# Fitting an antibody to a charged surface of Vsr

How does a binder grip a surface where charged and nonpolar groups lie side by side? Our site, on the DNA mismatch repair protein Vsr from Actinomycetes, includes a helix studded with acids and arginines, along with neighboring strands rich in hydrophobic residues. Covering nonpolar atoms is generally favorable, but a polar group stripped of water needs a new partner.

Target sequence: MQANRSRDTKPELALRRAVHARGLRYRVATRPLPALRRTADLVFPRQKVAVFLDGCFWHGCPEHHTKAARNSEYWKAKVRRNRERDVDTTERLTGEGWVVIRFWEHEDPLAAALIVERAVKDRNASR

Starting antibody Fv: VH: QVQLVQSGSEVKKPGASVKVSCKASGYINPNDLISWVRQAPGQGLEWMGWIKPYNGKTKYGNNLQGRVTVTTDTSTATAYMEVRSLTSDDTAVYYCARSNMVYGVIVNFVWGQGTLVTVSS VL: DVVMTQSPLSLPVTLGQPASISCRSSQSLVNDDGIYLLNWFQQRPGQSPRRLIYKASERASGVPDRFSGSGSGTTFTLKISRVEAEDVGIYYCMQDVQLPLTFGQGTKVEIK

All structures and binding outcomes here come from computation, and none has been checked by experiment. The prefixes H: and L: mark the binder's heavy and light chains, and unprefixed residues belong to the target. Numbering runs sequentially along each chain. Each mutant is built on the parent, the best design so far, and compared with it.

## 1. L:Asp32Glu

Per the model, L:Asp32Glu probably does not alter affinity for the target. The aspartate, in CDR-L1, only grazes Arg80, whereas the longer glutamate forms a salt bridge with Arg83. That arginine already pairs with L:Asp33, so another acid may add little. The parent stays.

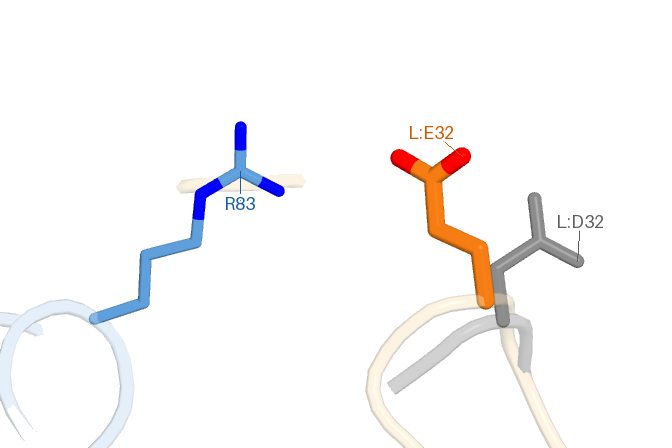
L:Asp32Glu beside Arg83, with the old side chain in gray, the new one in orange and the target in blue. In every panel, a dashed line is a polar contact in that particular model; some don't hold up in repeat predictions, and the text doesn't count them.

## 2. H:Lys57Glu

Relative to the parent, H:Lys57Glu makes the predicted interaction neither stronger nor weaker. Neither side chain at this CDR-H2 position holds a lasting target contact, which plausibly explains why reversing the charge is tolerated. Elsewhere, L:Ser61 settles against Gly95. We keep the lysine.

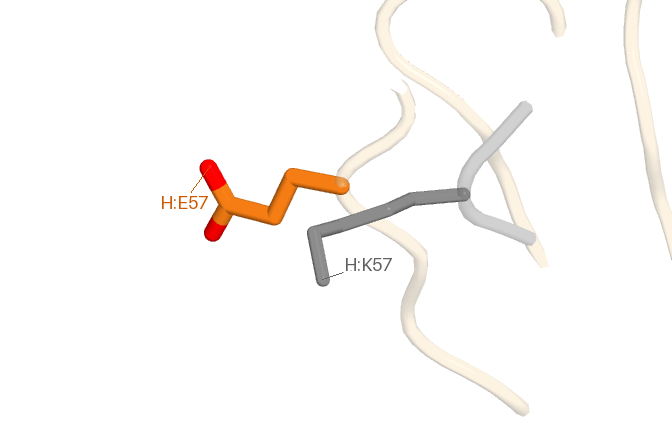
H:Lys57Glu, with no target residue near enough to draw.

## 3. H:Asn108Gly

With H:Asn108Gly installed, the antibody is expected to be an equivalent binder. In CDR-H3, the asparagine's hydrogen bond to Thr94 gives way to a glycine backbone bond to Glu91. L:Arg51 gains a salt bridge with Glu91, L:Ser61 trades a hydrogen bond to Glu91 for packing on Gly95, and H:Val107 leaves Val87. Gains and losses seem to cancel, and the parent stands.

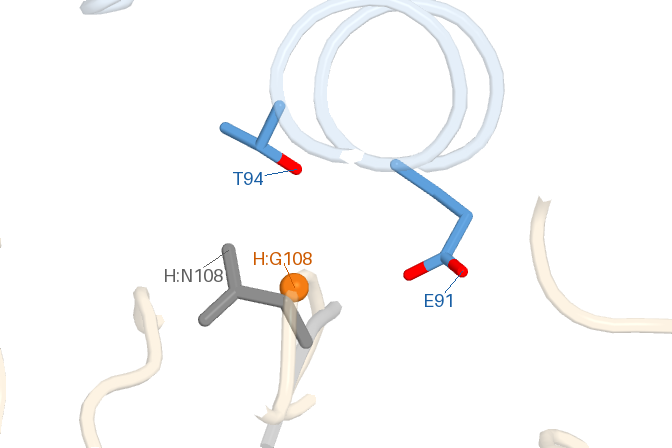
H:Asn108Gly with Glu91 and Thr94.

## 4. L:Ile35Met

Per the model, L:Ile35Met probably boosts affinity. The CDR-L1 isoleucine has no persistent target contact, but methionine lies against Glu84 and Val87. Its longer, unbranched side chain presumably reaches nonpolar surface that isoleucine cannot, including the hydrocarbon stem of the glutamate.

The wider interface adjusts too. H:Ile28 meets Arg118, and H:Asn108 packs against Thr94 and bonds to Glu91 through its backbone. H:Val107 loses Val87, and L:Ser61 gives up hydrogen bonding to Glu91. This mutant becomes the parent.

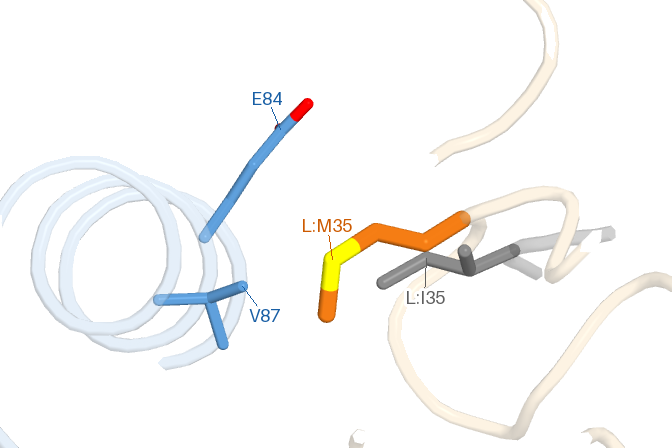
L:Ile35Met with Glu84 and Val87.

## 5. H:Tyr103Thr + H:Asn108Tyr + L:Lys55Ile

Relative to the parent, H:Tyr103Thr + H:Asn108Tyr + L:Lys55Ile makes the predicted interaction far weaker. The mutant cannot be placed reliably on the target, so we can examine only what it replaces.

In CDR-H3, H:Tyr103 hydrogen-bonds to Asp54 and Asp86 and rests against Arg83, Asp86 and Trp104, while H:Asn108 engages Glu91 and Thr94. In CDR-L2, L:Lys55 forms a salt bridge with Glu84. Removing a ring, adding bulk and deleting a charge could each be costly, and we cannot separate them. The set is discarded.

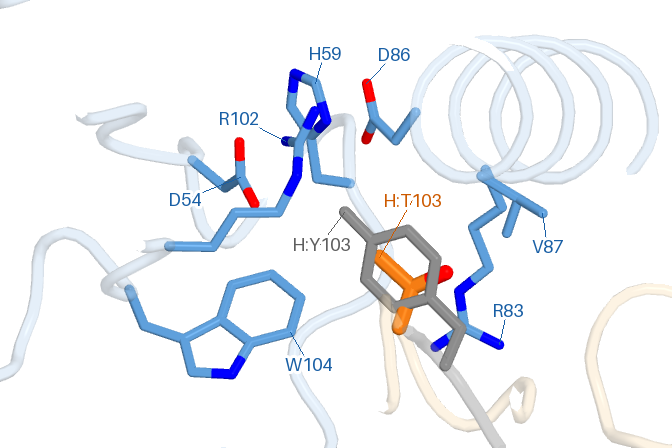
H:Tyr103Thr with Asp54, His59, Arg83, Asp86, Val87, Arg102 and Trp104.

## 6. L:Arg59Leu

With L:Arg59Leu installed, the antibody is predicted to bind about as well as before. Neither arginine nor leucine engages the target from this CDR-L2 position, so the added hydrophobicity has no evident partner. Far away, H:Tyr27 picks up Arg118 and Ala119 as H:Ile28 releases Arg118. The parent is unchanged.

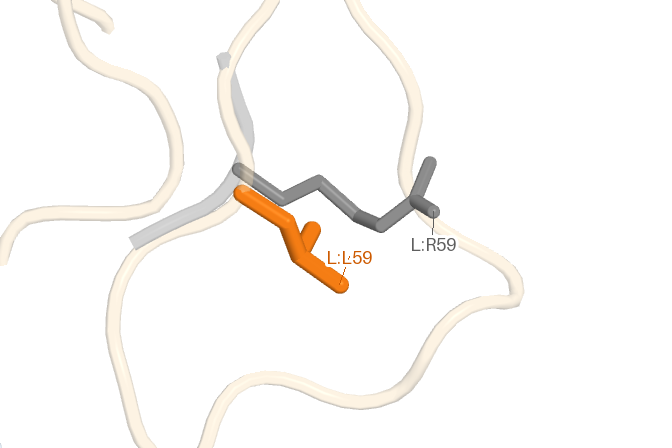
L:Arg59Leu, with no target residue within drawing range.

## 7. L:Ser61Phe

Per the model, L:Ser61Phe probably leaves affinity where it is. In the current parent, this CDR-L2 serine touches Gly95 and hydrogen-bonds to Glu96. Phenylalanine packs against both but cannot make that bond, apparently an even trade. H:Tyr27 again replaces H:Ile28 on Arg118. Serine stays.

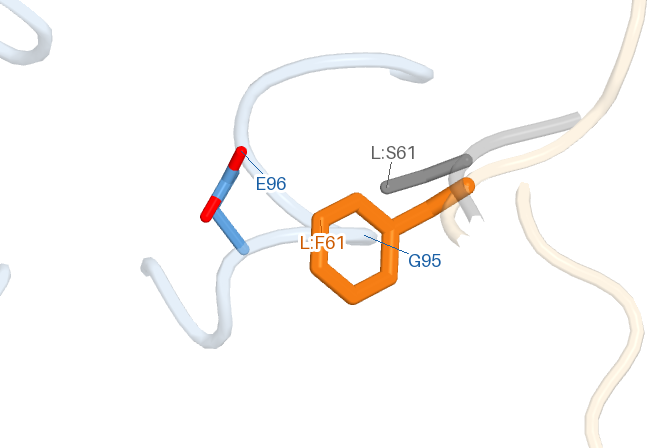
L:Ser61Phe with Gly95 and Glu96.

## 8. H:Val105Tyr + L:Met35Val + L:Ser61Asp

Relative to the parent, H:Val105Tyr + L:Met35Val + L:Ser61Asp greatly weakens the computed interaction. No dependable bound structure emerges, but the parent suggests possible reasons. H:Val105, in CDR-H3, sits against Val87, where tyrosine may be too large. Valine at L:35 probably lacks methionine's reach to Glu84 and Val87. Aspartate at L:61 would put negative charge beside Glu96, the serine's hydrogen-bond partner. None can be singled out, and none is carried forward.

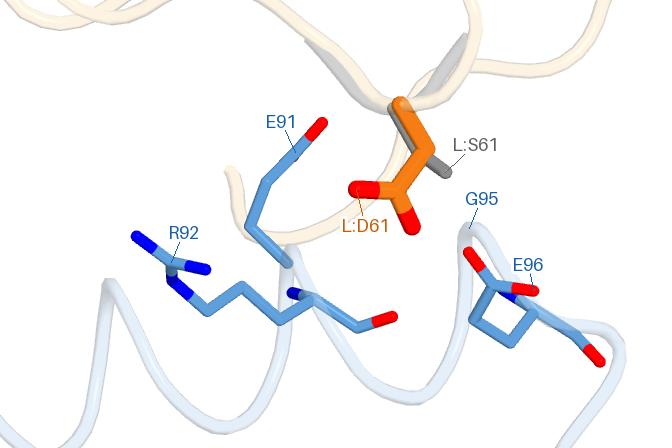
L:Ser61Asp, with the mutant laid onto the parent's pose, near Glu91, Arg92, Gly95 and Glu96.

## 9. L:Asp32Asn

With L:Asp32Asn installed, we expect an equivalent binder. Asparagine, like aspartate, only brushes Arg80. Taken with the glutamate result, this suggests that charge matters little here. On the heavy chain, H:Gln1 meets Gly97, H:Tyr27 meets Arg118 and Ala119, and H:Ile28 leaves Arg118. We retain the parent.

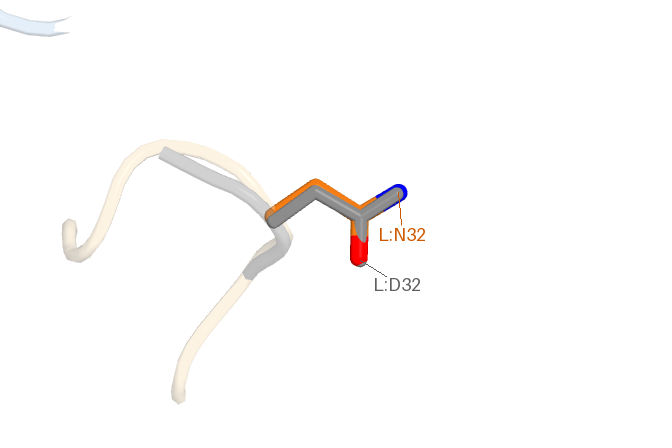
L:Asp32Asn, with no target residue close enough to show.

## 10. H:Val105Thr

Per the model, H:Val105Thr probably has no appreciable effect on affinity. Threonine has nearly the shape of valine and preserves the packing on Val87, so fit may matter more here than strict hydrophobicity. Elsewhere, H:Asn31 gains a hydrogen bond to the Arg102 backbone. Valine remains.

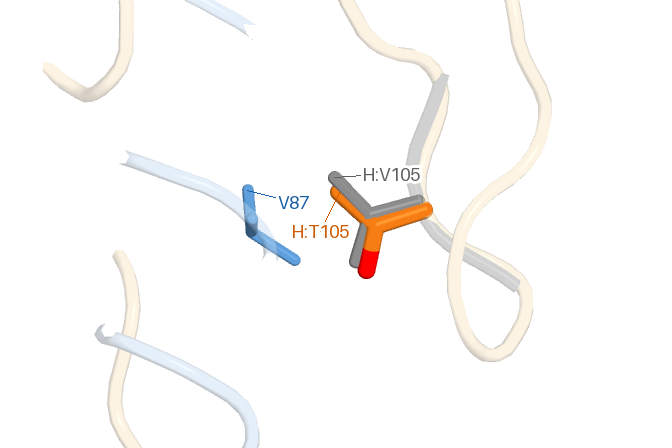
H:Val105Thr with Val87.

## 11. H:Tyr103Ile

Relative to the parent, H:Tyr103Ile leaves the predicted interaction about as strong. Isoleucine gives up the hydrogen bonds to Asp54 and Asp86 and the packing on Asp86 and Trp104, touching Arg83 and Val87 instead. H:Asn31 bonds to the Arg102 backbone, and H:Ile28 loses Arg118.

Why does so much change cost so little? Perhaps the tyrosine's bonds barely repay the removal of water from the acids, and nonpolar contact serves equally well. The parent keeps its tyrosine.

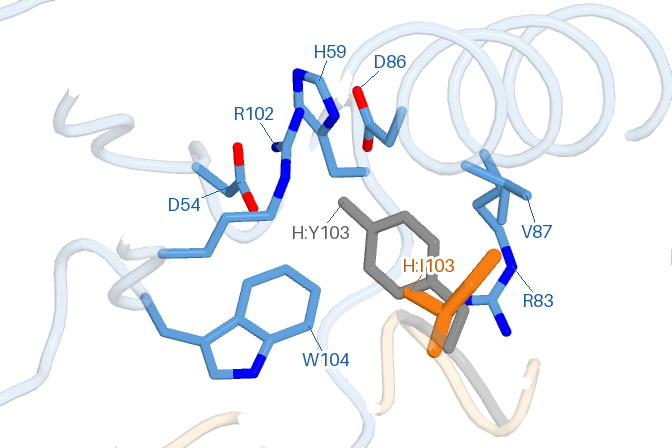
H:Tyr103Ile with Asp54, His59, Arg83, Asp86, Val87, Arg102 and Trp104.

## 12. H:Asn29Thr

With H:Asn29Thr installed, the antibody is predicted to be a superior binder. Both the parent's asparagine and the threonine only skim Val99, Val100 and Ile101, so direct contacts do not explain the gain.

The changes lie nearby in CDR-H1. H:Tyr27 packs against Ala119 and makes a backbone hydrogen bond to Asp122, H:Asn31 bonds to the Arg102 backbone, and H:Ile28 leaves Arg118. The branched threonine may favor a better-fitting loop shape, although most of these shifts also occur in neutral mutants. This is the new parent.

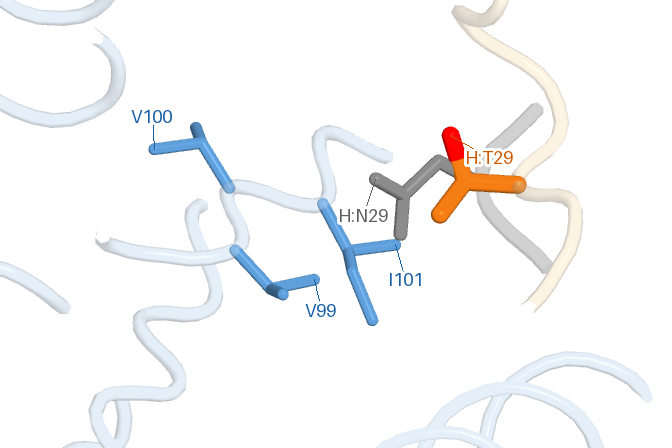
H:Asn29Thr with Val99, Val100 and Ile101.

## 13. H:Asn31Gln + H:Asn100Leu + L:Val30Leu

Per the model, H:Asn31Gln + H:Asn100Leu + L:Val30Leu probably raises affinity. In CDR-H1, glutamine keeps the hydrogen bond to the Arg102 backbone and, being longer, also packs against that residue. In CDR-H3, leucine, like the asparagine before it, lies just at the edge of contact with Thr90, Thr94 and Val100. The CDR-L1 position L:30 has no sustained target contact before or after.

Meanwhile, H:Asn108 loses its hydrogen bond to the Thr94 backbone, and L:Tyr54 its bond to Asp88. Glutamine supplies the visible gain, but either leucine could help shape its loop, so the credit stays with the group. All three enter the parent.

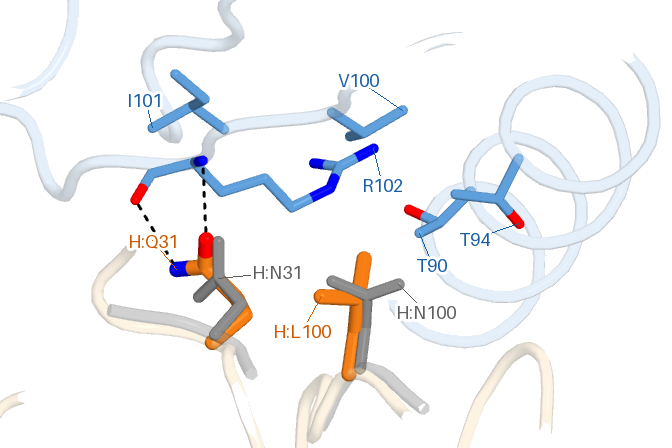
H:Asn31Gln and H:Asn100Leu with Thr90, Thr94, Val100, Ile101 and Arg102.

## 14. H:Tyr103Phe

Relative to the parent, H:Tyr103Phe makes the modelled interaction neither stronger nor weaker. Removing the hydroxyl eliminates hydrogen bonds to Asp54, His59 and Asp86, while the ring stays against Arg83, Asp86 and Trp104 and also packs on His59. As with isoleucine, we infer that the polar bonds bring little net benefit. Tyrosine is retained.

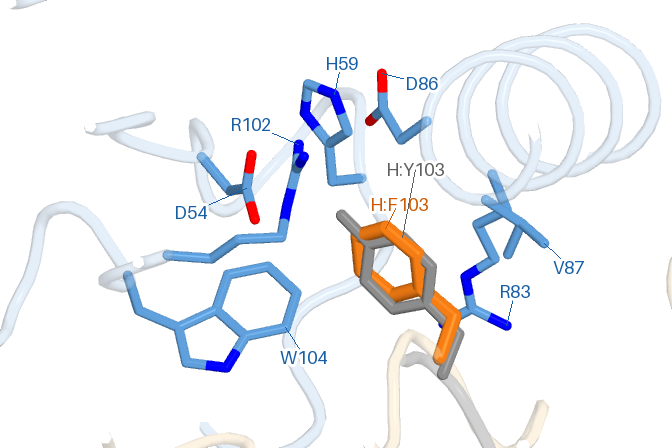
H:Tyr103Phe with Asp54, His59, Arg83, Asp86, Val87, Arg102 and Trp104.

## 15. L:Asp33Glu

With L:Asp33Glu installed, the antibody is expected to bind comparably. Either acid at this CDR-L1 position packs against Arg80 and Arg83 and forms a salt bridge with Arg83, whose flexibility probably accommodates the extra length. Elsewhere, H:Asn108 loses a hydrogen bond to Thr94. The parent stands.

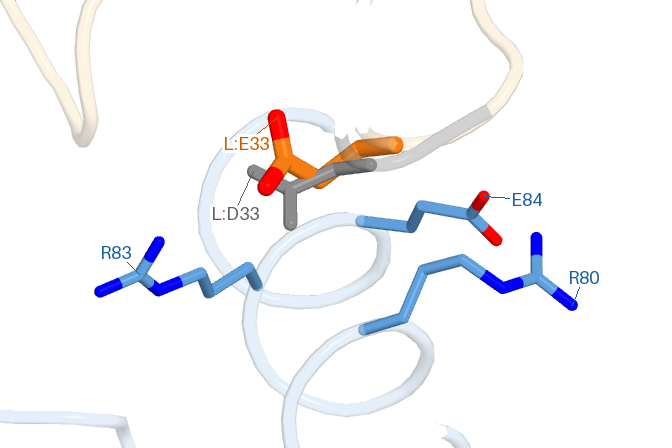
L:Asp33Glu with Arg80, Arg83 and Glu84.

## What this target asks of a binder

The best design is mutant 13, which carries H:Asn29Thr + H:Asn31Gln + H:Asn100Leu + L:Val30Leu + L:Ile35Met. It is predicted to bind far better than the starting antibody, with a confidently modelled interface.

Final sequence: VH: QVQLVQSGSEVKKPGASVKVSCKASGYITPQDLISWVRQAPGQGLEWMGWIKPYNGKTKYGNNLQGRVTVTTDTSTATAYMEVRSLTSDDTAVYYCARSLMVYGVIVNFVWGQGTLVTVSS VL: DVVMTQSPLSLPVTLGQPASISCRSSQSLLNDDGMYLLNWFQQRPGQSPRRLIYKASERASGVPDRFSGSGSGTTFTLKISRVEAEDVGIYYCMQDVQLPLTFGQGTKVEIK

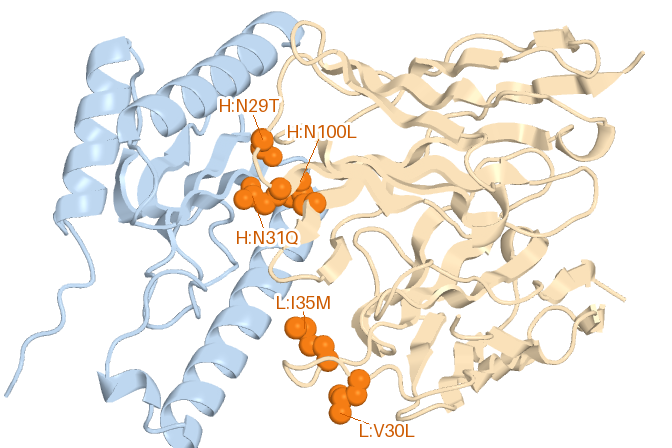
The final complex, with the target in pale blue, the binder in pale orange and side chains that differ from the start as orange spheres.

The predictions favor nonpolar coverage of the helix around Val87 and Thr90. H:Val102, H:Val105 and H:Val107 supply small branched side chains, with threonine also tolerated at H:105, and L:35 benefits from methionine's reach. H:103 accepts tyrosine, phenylalanine or isoleucine, suggesting that hydrophobic bulk matters more than the hydroxyl.

Complementary charges border this patch. Aspartate or glutamate at L:33 pairs with Arg83, and L:Arg51 pairs with Glu91. H:Asn108 and L:Ser61 add hydrogen bonds, though neither side chain appears essential.

CDR-H1 holds the other part of the site. H:Tyr27 lies against Val99, Arg118, Ala119 and Asp122, and H:Pro30 against Phe103 and Ile115. The predictions favor threonine at H:29, which packs on Ile101 in the final model, and glutamine at H:31, as tested alongside leucines at H:100 and L:30.

Charge changes at L:32, H:57 and L:59 bring no predicted benefit. The combinations to avoid are those of mutants 5 and 8, which disturb several contacts at once. Their suspect features, none tested alone, include bulky rings at H:105 or H:108, short side chains at H:103 or L:35, loss of the lysine facing Glu84, and an acid beside Glu96.